Client: The target is UPF0102 protein RA29_10825 from Rhodobacterales.

Target sequence: MSYLAGLAAEEIVVRAYRAAGYKLVAERWRGRRGEIDLVFSTAVGVVMVEVKASKSFDAAAAHLTPAQVSRLYATADEYLGTLPNGSLTDVRFDVALVDQSGGLNIFENAFAGCI

Starting minibinder: MSRRERRERERREALRKLRKLRALAERMRDALEEAIRSGRKSEEDLEEMREALEDHEDATEEAEEAIEEGDFDRFEDAKAEALSSVFAFQVALH

Structure prediction before any mutation:
Amino acid sequence: MSYLAGLAAEEIVVRAYRAAGYKLVAERWRGRRGEIDLVFSTAVGVVMVEVKASKSFDAAAAHLTPAQVSRLYATADEYLGTLPNGSLTDVRFDVALVDQSGGLNIFENAFAGCI
Amino acid sequence: MSRRERRERERREALRKLRKLRALAERMRDALEEAIRSGRKSEEDLEEMREALEDHEDATEEAEEAIEEGDFDRFEDAKAEALSSVFAFQVALH
Repeated sequence: MSYLAGLAAEEIVVRAYRAAGYKLVAERWRGRRGEIDLVFSTAVGVVMVEVKASKSFDAAAAHLTPAQVSRLYATADEYLGTLPNGSLTDVRFDVALVDQSGGLNIFENAFAGCI
Repeated sequence: MSRRERRERERREALRKLRKLRALAERMRDALEEAIRSGRKSEEDLEEMREALEDHEDATEEAEEAIEEGDFDRFEDAKAEALSSVFAFQVALH
């Protein structure tokens, strides 16, 4: 798959979240510690989505290492620092898996709400 | 804020997060028991869930030890290990 296929994966995820009623507020947001793929707003806070492109949905393809989780949380803190309510903003982390055919598996609240 | 007050606040926040990690372990254990009772999961998926739960519990113990030592960088590393295991558990449960 080409570079454009990677952009297509994120676009597939954006369309799914918009259809579910979420409003996109940032794409590929870069902090000092890392990057957040997608940020959506809700009435109660924000949903941050990590997009993983894979050939299949098996467990190995879905894996997030502790280092990846740590980077995500550090970058999320940076993003929250730009908001009026800062770290008081409710945050949910989701993981979206996209396969070669555009199939989509979404794990809402991937860390079970533990902040 | 004094140095003593900052350390006390850091400790209180870490203890609060530790309580959440322990609560997650209980929820994961309950979900594993339900998955076993349902008969809907393969033995491979159940074993992956058991391993993820064990990894989460081990990381949570490491997080507690880090708090006892006042090593909050080590605490954050242990927390990341615990949360990575939560996601692995959820993938196997899915």

Consultant: All structures and binding effects discussed here are computed, not measured.

Client: Does A80R impair binding to the target?

Consultant: Yes, predicted binding is severely impaired. Ala80, on the binder's third helix, sits against target Pro66 and Ser70. Arginine keeps only Ser70, and binder Phe87 loses target Ala110. The long side chain probably fits poorly where the helices meet. The starting design remains our template, the best design so far.

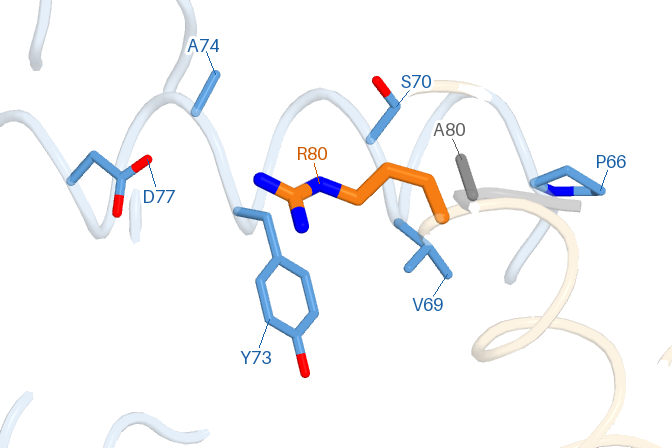
A80R near target Pro66 and Ser70, with the old side chain gray, the new one orange and target residues blue. Here and below, any dashes link polar atoms that lie close in one sampled model; the discussion ignores those that don't recur across predictions.

Client: Is the variant with A80W, F87I and H94W a better binder than the template?

Consultant: No, it is predicted to be far poorer. In the template, binder Phe87 nestles among target Leu64, Val95, Phe107, Ala110 and Phe111, while binder His94 meets target Phe107. The variant cannot be placed reliably. Crowding at position 80 and an underfilled patch at 87 are plausible, but no single substitution can be blamed.

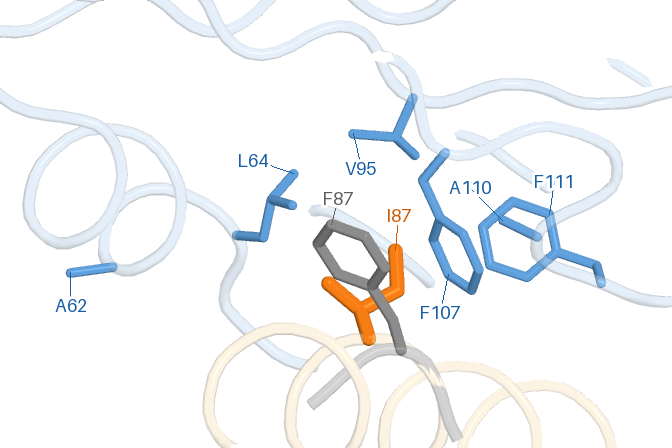
F87I amid target Leu64, Val95, Phe107 and Phe111.

Client: Does K79M give the target a stronger partner?

Consultant: No, a weaker one is predicted. Binder Lys79 grazes target Tyr73 and Ile115, whereas methionine makes no lasting contact. Binder Lys17 gains a hydrogen bond to Tyr73, and binder Leu83 trades Tyr73 for Ile115. However, binder Ala80 and Phe87 lose target Pro66 and Phe111, respectively, which may outweigh the gains.

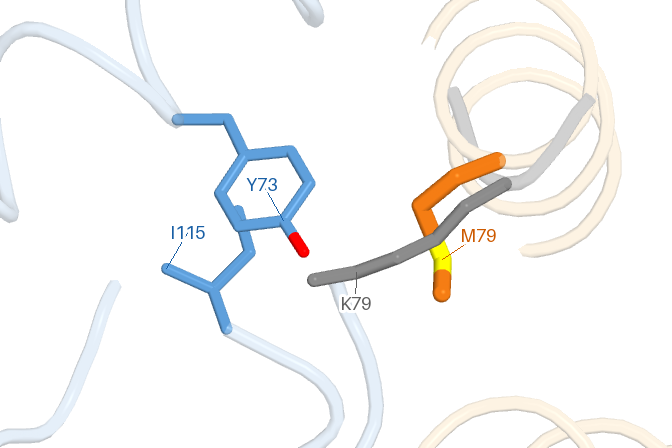
K79M beside target Tyr73 and Ile115.

Client: Evaluate how H94D affects the binder.

Consultant: It is expected to underperform the template badly. Binder His94, the last residue, rests against target Phe107, and with aspartate no dependable bound structure emerges. A short, negatively charged side chain is probably a poor replacement for a ring beside this aromatic surface.

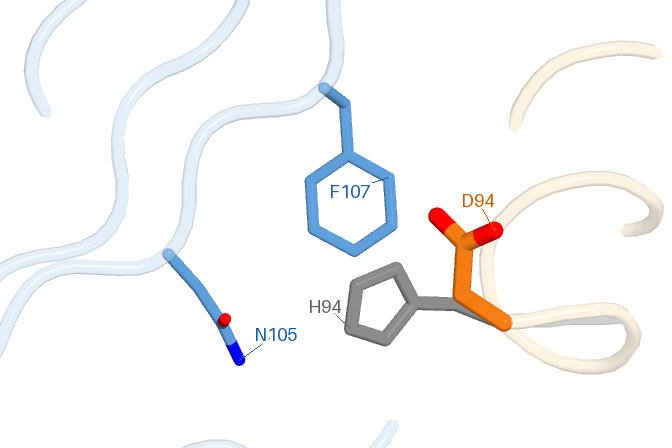
H94D overlaid on the template's pose, near target Asn105 and Phe107.

Client: Do K20I, L24K and K79R make the binder stickier?

Consultant: No, much less sticky, by prediction. Leu24, on the binder's first helix, touches target Ala112 and Cys114, but lysine keeps only Ala112. Binder Ile20 gives up a faint contact with Cys114, and binder Arg79 stays marginal. Putting a charge on a nonpolar contact may hurt, though that substitution is not isolated.

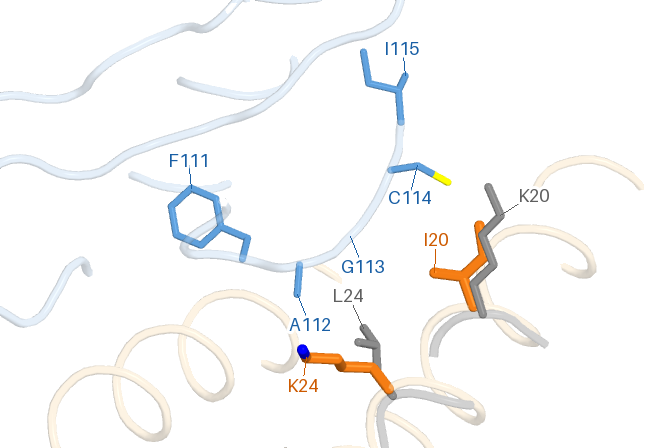
L24K and K20I near target Ala112, Gly113 and Cys114.

Client: Does L83W impair binding?

Consultant: Yes, modelled binding falls sharply. Binder Leu83 lies against target Val69, Tyr73, Phe111 and Cys114, and tryptophan retains all but Cys114. Both side chains are hydrophobic, so the likely problem is shape: the broad, rigid ring may not settle where leucine does.

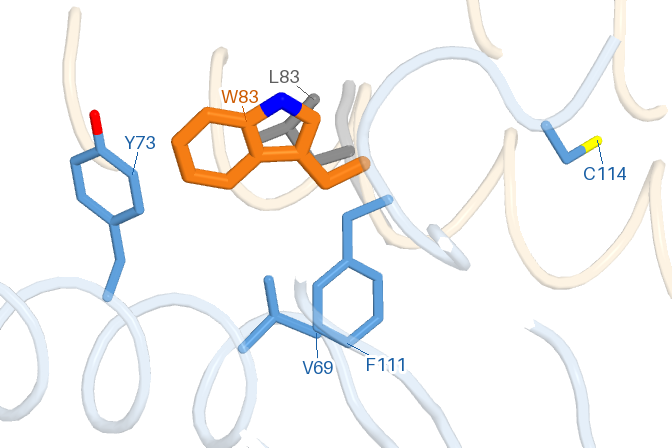
L83W among target Val69, Tyr73, Phe111 and Cys114.

Client: Is the version with K79I, S84Q and H94W a better binder?

Consultant: No, it is computed to be much poorer. Binder Ser84 hydrogen-bonds to the backbone of target Leu64 and touches target Pro66. Glutamine drops that bond and spreads over target Thr65, Pro66 and Val69. Binder Trp94 reaches target Asn105 as well as Phe107, but binder Ile79 has no stable contact and binder Phe87 loses target Ala110. Wider contact need not mean better fit, and the three effects cannot be separated.

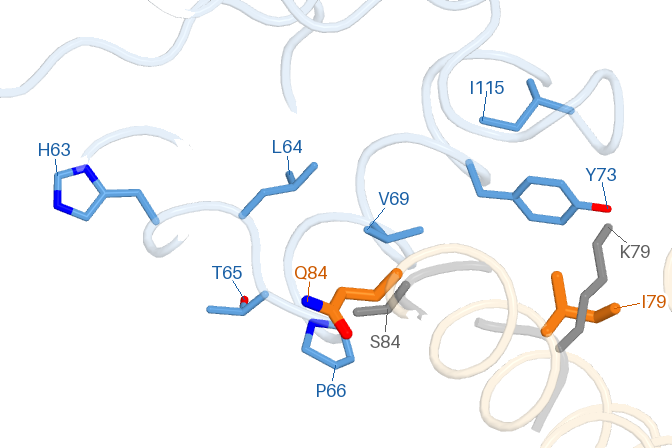
S84Q and K79I with target Leu64, Thr65, Pro66, Val69 and Tyr73.

Client: Would E34R give the target a stronger partner?

Consultant: No, a roughly equivalent one is predicted. Neither glutamate nor arginine at this position on the binder's first helix holds a target contact, which probably explains why reversing the charge is tolerated. Binder Gln90 picks up target Phe107 without evident benefit, and the template stays unchanged.

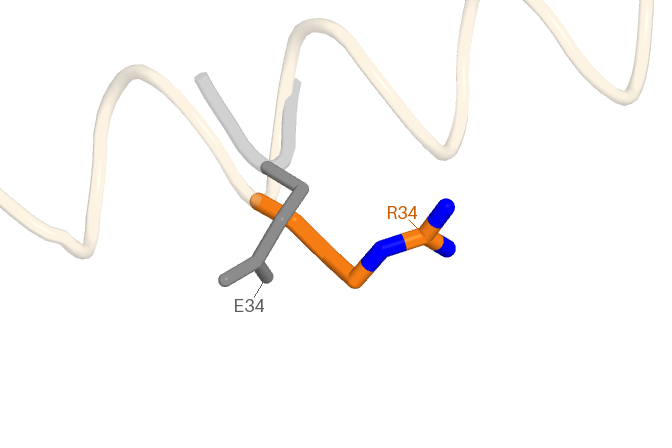
E34R, with no target residue close enough to be drawn.

Client: Evaluate R27Y, K79R and L83E together.

Consultant: This variant is predicted to fall far short of the template. Binder Arg27 hydrogen-bonds to the backbone of target Ala112, while tyrosine touches target Cys114 instead. Binder Arg79 leans on target Tyr73. Binder Glu83 hydrogen-bonds to that tyrosine but loses target Val69 and Cys114, and binder Gln90 loses its bond to target Asn109. Burying a carboxylate in a hydrophobic site is one plausible cost.

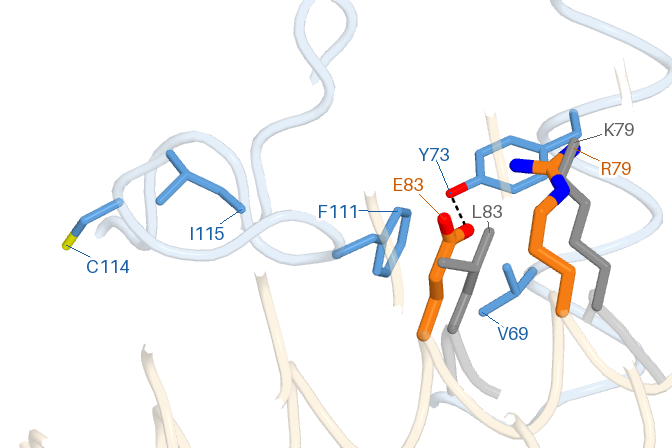
L83E and K79R near target Val69, Tyr73 and Phe111.

Client: Does V91A make the binder stickier?

Consultant: No, it is modelled as far less sticky. Binder Val91 meets target Phe107. Alanine still does, and also reaches target Ala59, but binder Gln90 loses its hydrogen bond to the backbone of target Ala110. Valine's bulk may cover the ring better and keep the helix seated.

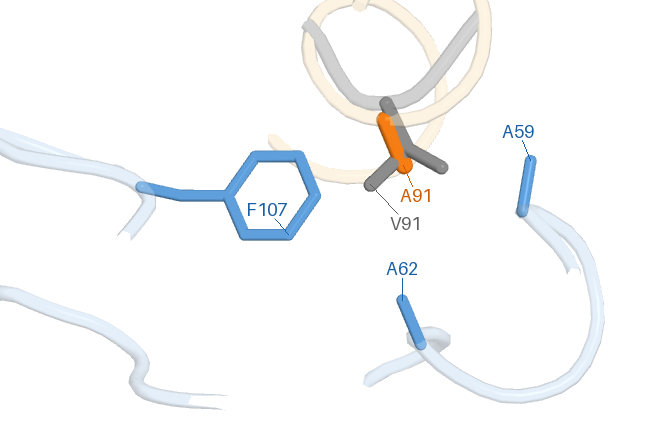
V91A beside target Ala59, Ala62 and Phe107.

Client: Does V86N impair binding?

Consultant: Yes, a large loss is predicted. Binder Val86 rests on target Phe111, and asparagine exchanges that for a hydrogen bond to the backbone of target Ala110. Binder Phe87 loses both those target residues, and binder Gln90 loses its bond to target Asn109. Binder Lys20 and Lys79 gain bonds to the target backbone, but these apparently cannot replace the nonpolar packing.

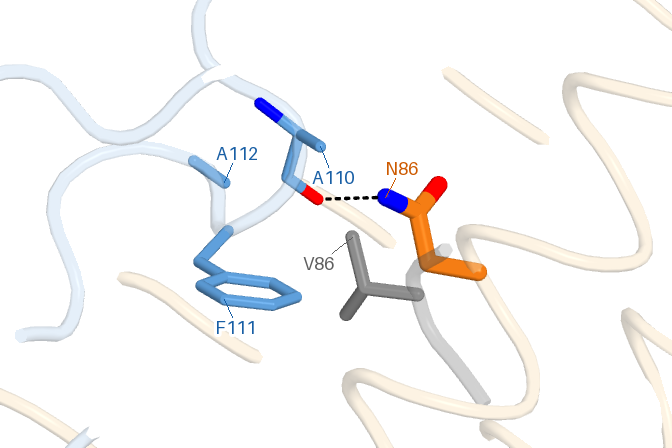
V86N beside target Ala110, Phe111 and Ala112.

Client: Is the variant with L21G, A80I and F87D a better binder?

Consultant: No, it is expected to be far poorer, and its placement is unresolved. Binder Leu21 only brushes target Cys114, but glycine could loosen the first helix. Isoleucine could crowd target Pro66 and Ser70, and aspartate brings a charge to the hydrophobic patch that binder Phe87 fills. Any of these may contribute.

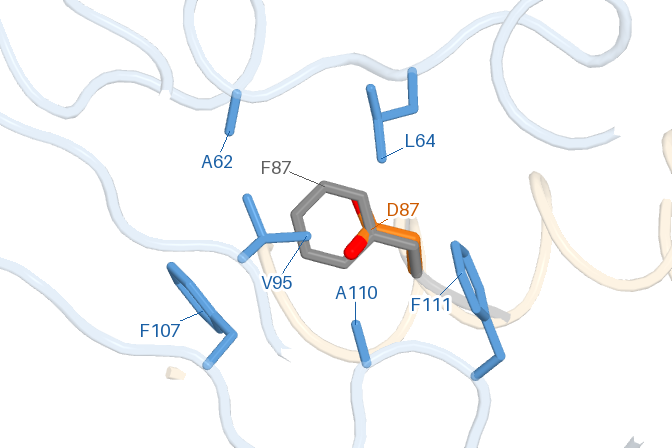
F87D overlaid on the template's pose, among target Leu64, Val95, Phe107 and Phe111.

Client: Does L24Y give the target a stronger partner?

Consultant: No, a much weaker one, by prediction. Tyrosine keeps target Ala112 but loses target Cys114, as lysine did at this binder position. Here the substitution stands alone, suggesting that leucine's compact, nonpolar shape suits this target loop.

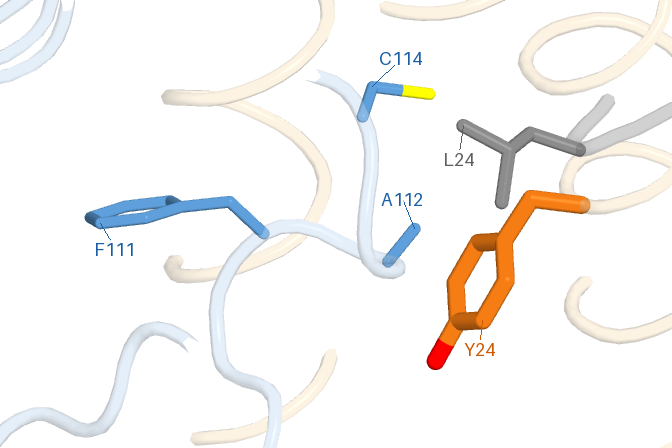
L24Y near target Phe111, Ala112 and Cys114.

Client: Evaluate K79Y, A80H and L83G against the template.

Consultant: The variant is computed to underperform by a wide margin. Binder Tyr79 reaches target Cys114, and binder His80 trades target Pro66 for Tyr73. Binder Gly83 only skims the surface leucine covers, and binder Val86 loses target Phe111, though binder Lys20 gains bonds to the target backbone. Glycine may leave a cavity and weaken the helix, but its share of the loss is unknown.

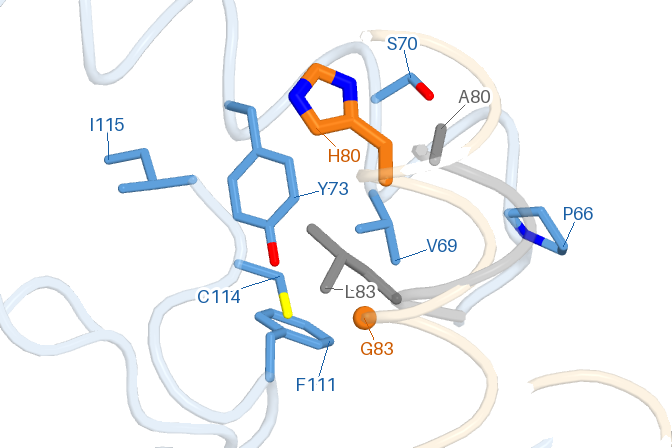
A80H and L83G with target Pro66, Ser70, Tyr73 and Phe111.

Client: Does Q90L make the binder stickier?

Consultant: No, it is predicted to be much less sticky. Binder Gln90 hydrogen-bonds to the backbone of target Asn109 and Ala110. Leucine touches target Phe107 and Ala110, but its side chain cannot form those bonds. Binder Val86 and Phe87 also lose target Phe111, despite gains elsewhere. The amide probably helps align the helix with this loop.

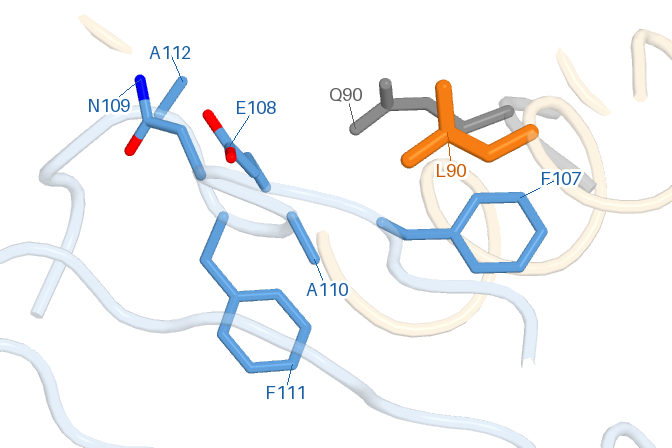
Q90L beside target Phe107, Asn109 and Ala110.

Client: Does F87E impair binding?

Consultant: Yes, computed binding is heavily impaired, with no trustworthy bound arrangement. This substitution alone removes the ring that sits among target Leu64, Val95, Phe107 and Phe111. Glutamate would have to shed water to enter that patch, probably with little compensation.

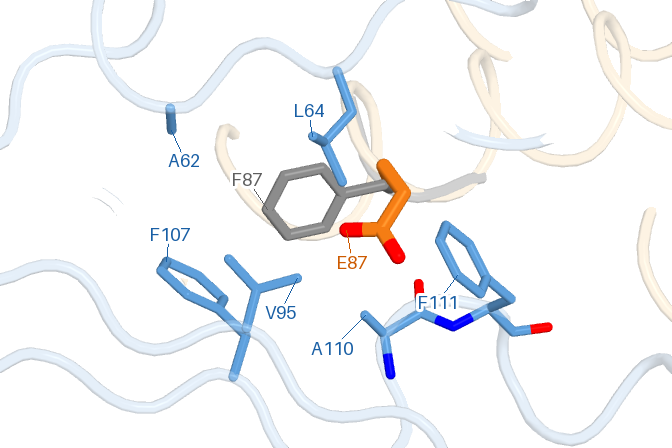
F87E overlaid on the template's pose, among target Leu64, Val95, Phe107 and Phe111.

Client: Is the S84T version a better binder?

Consultant: Yes, it is predicted to be the better binder, and it becomes the template. Threonine keeps target Pro66, although serine's hydrogen bond to the backbone of target Leu64 disappears and binder Phe87 loses target Ala110. The contacts do not explain the gain. One possibility is that the extra methyl group fits snugly against the proline.

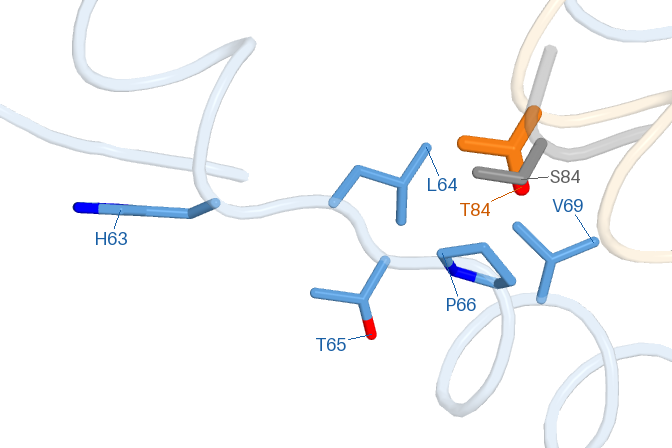
S84T near target Leu64, Thr65 and Pro66.

Client: Does adding K17R, K79H and H94Q to this template give the target a stronger partner?

Consultant: Yes, a stronger one is predicted, and all three are kept. Binder Lys17 has no lasting contact, whereas arginine lies against target Tyr73 and hydrogen-bonds to it. Binder His79 also settles on that ring, which lysine only grazes. Binder Gln94 preserves the bond to target Asn105 and the contact with target Phe107 that histidine makes in this template.

Elsewhere, binder Leu83 trades target Tyr73 for Ile115, binder Phe87 trades target Leu97 for Ala110, and binder Val91 loses target Ala61. Closer engagement of Tyr73 may explain the gain, but no substitution can be credited alone.

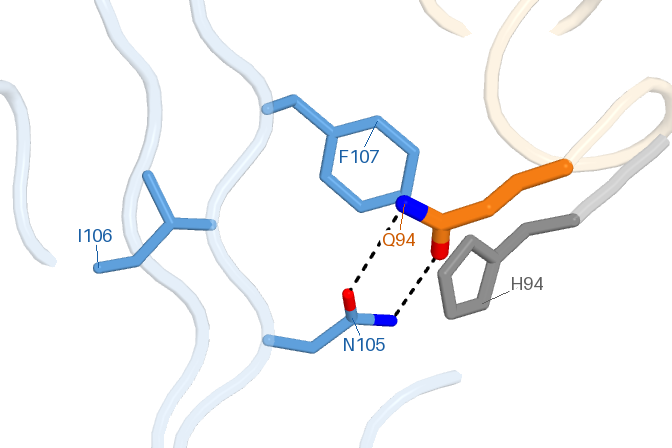
H94Q beside target Asn105, Ile106 and Phe107.

Client: Which design is best overall?

Consultant: The one carrying K17R, K79H, S84T and H94Q. It is predicted to bind far better than the starting design, with a confidently modelled interface.

Final sequence: MSRRERRERERREALRRLRKLRALAERMRDALEEAIRSGRKSEEDLEEMREALEDHEDATEEAEEAIEEGDFDRFEDAHAEALTSVFAFQVALQ

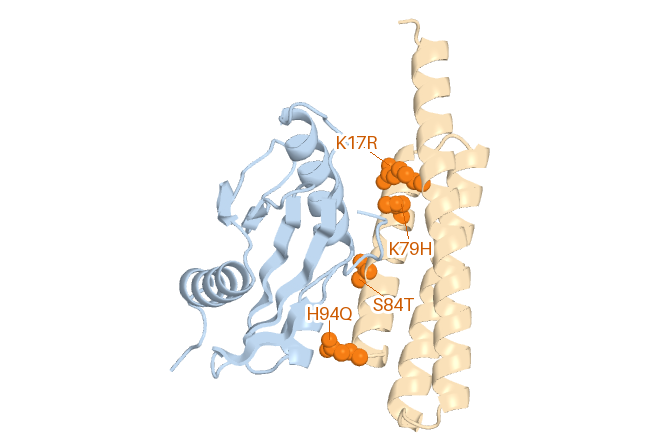
The final complex, with the target pale blue, the binder pale orange and side chains that differ from the start as orange spheres.

Client: What does this target want from a binder?

Consultant: The predictions favor a closely fitted hydrophobic face on the binder's third helix. Binder Phe87 fills the patch around target Leu64, Val95, Phe107 and Phe111, flanked by binder Val86 on Phe111 and binder Val91 on Phe107. Leucine suits binder position 83, against target Val69 and Cys114, and position 24 on the first helix, against target Ala112.

Near target Pro66, they favor compact binder residues, Ala80 and Thr84. Polar groups suit places with a partner: binder Gln90 at the backbone of target Asn109 and Ala110 and, as a set, binder Arg17 and His79 at target Tyr73 with binder Gln94 at target Asn105.

In the binder, they argue against acidic residues at 87 or 94, arginine at 80, large aromatics at 24 or 83, methionine at 79 and shrinking Val91. They also disfavor swapping packing for a hydrogen bond at 86, or hydrogen bonds for packing at 90.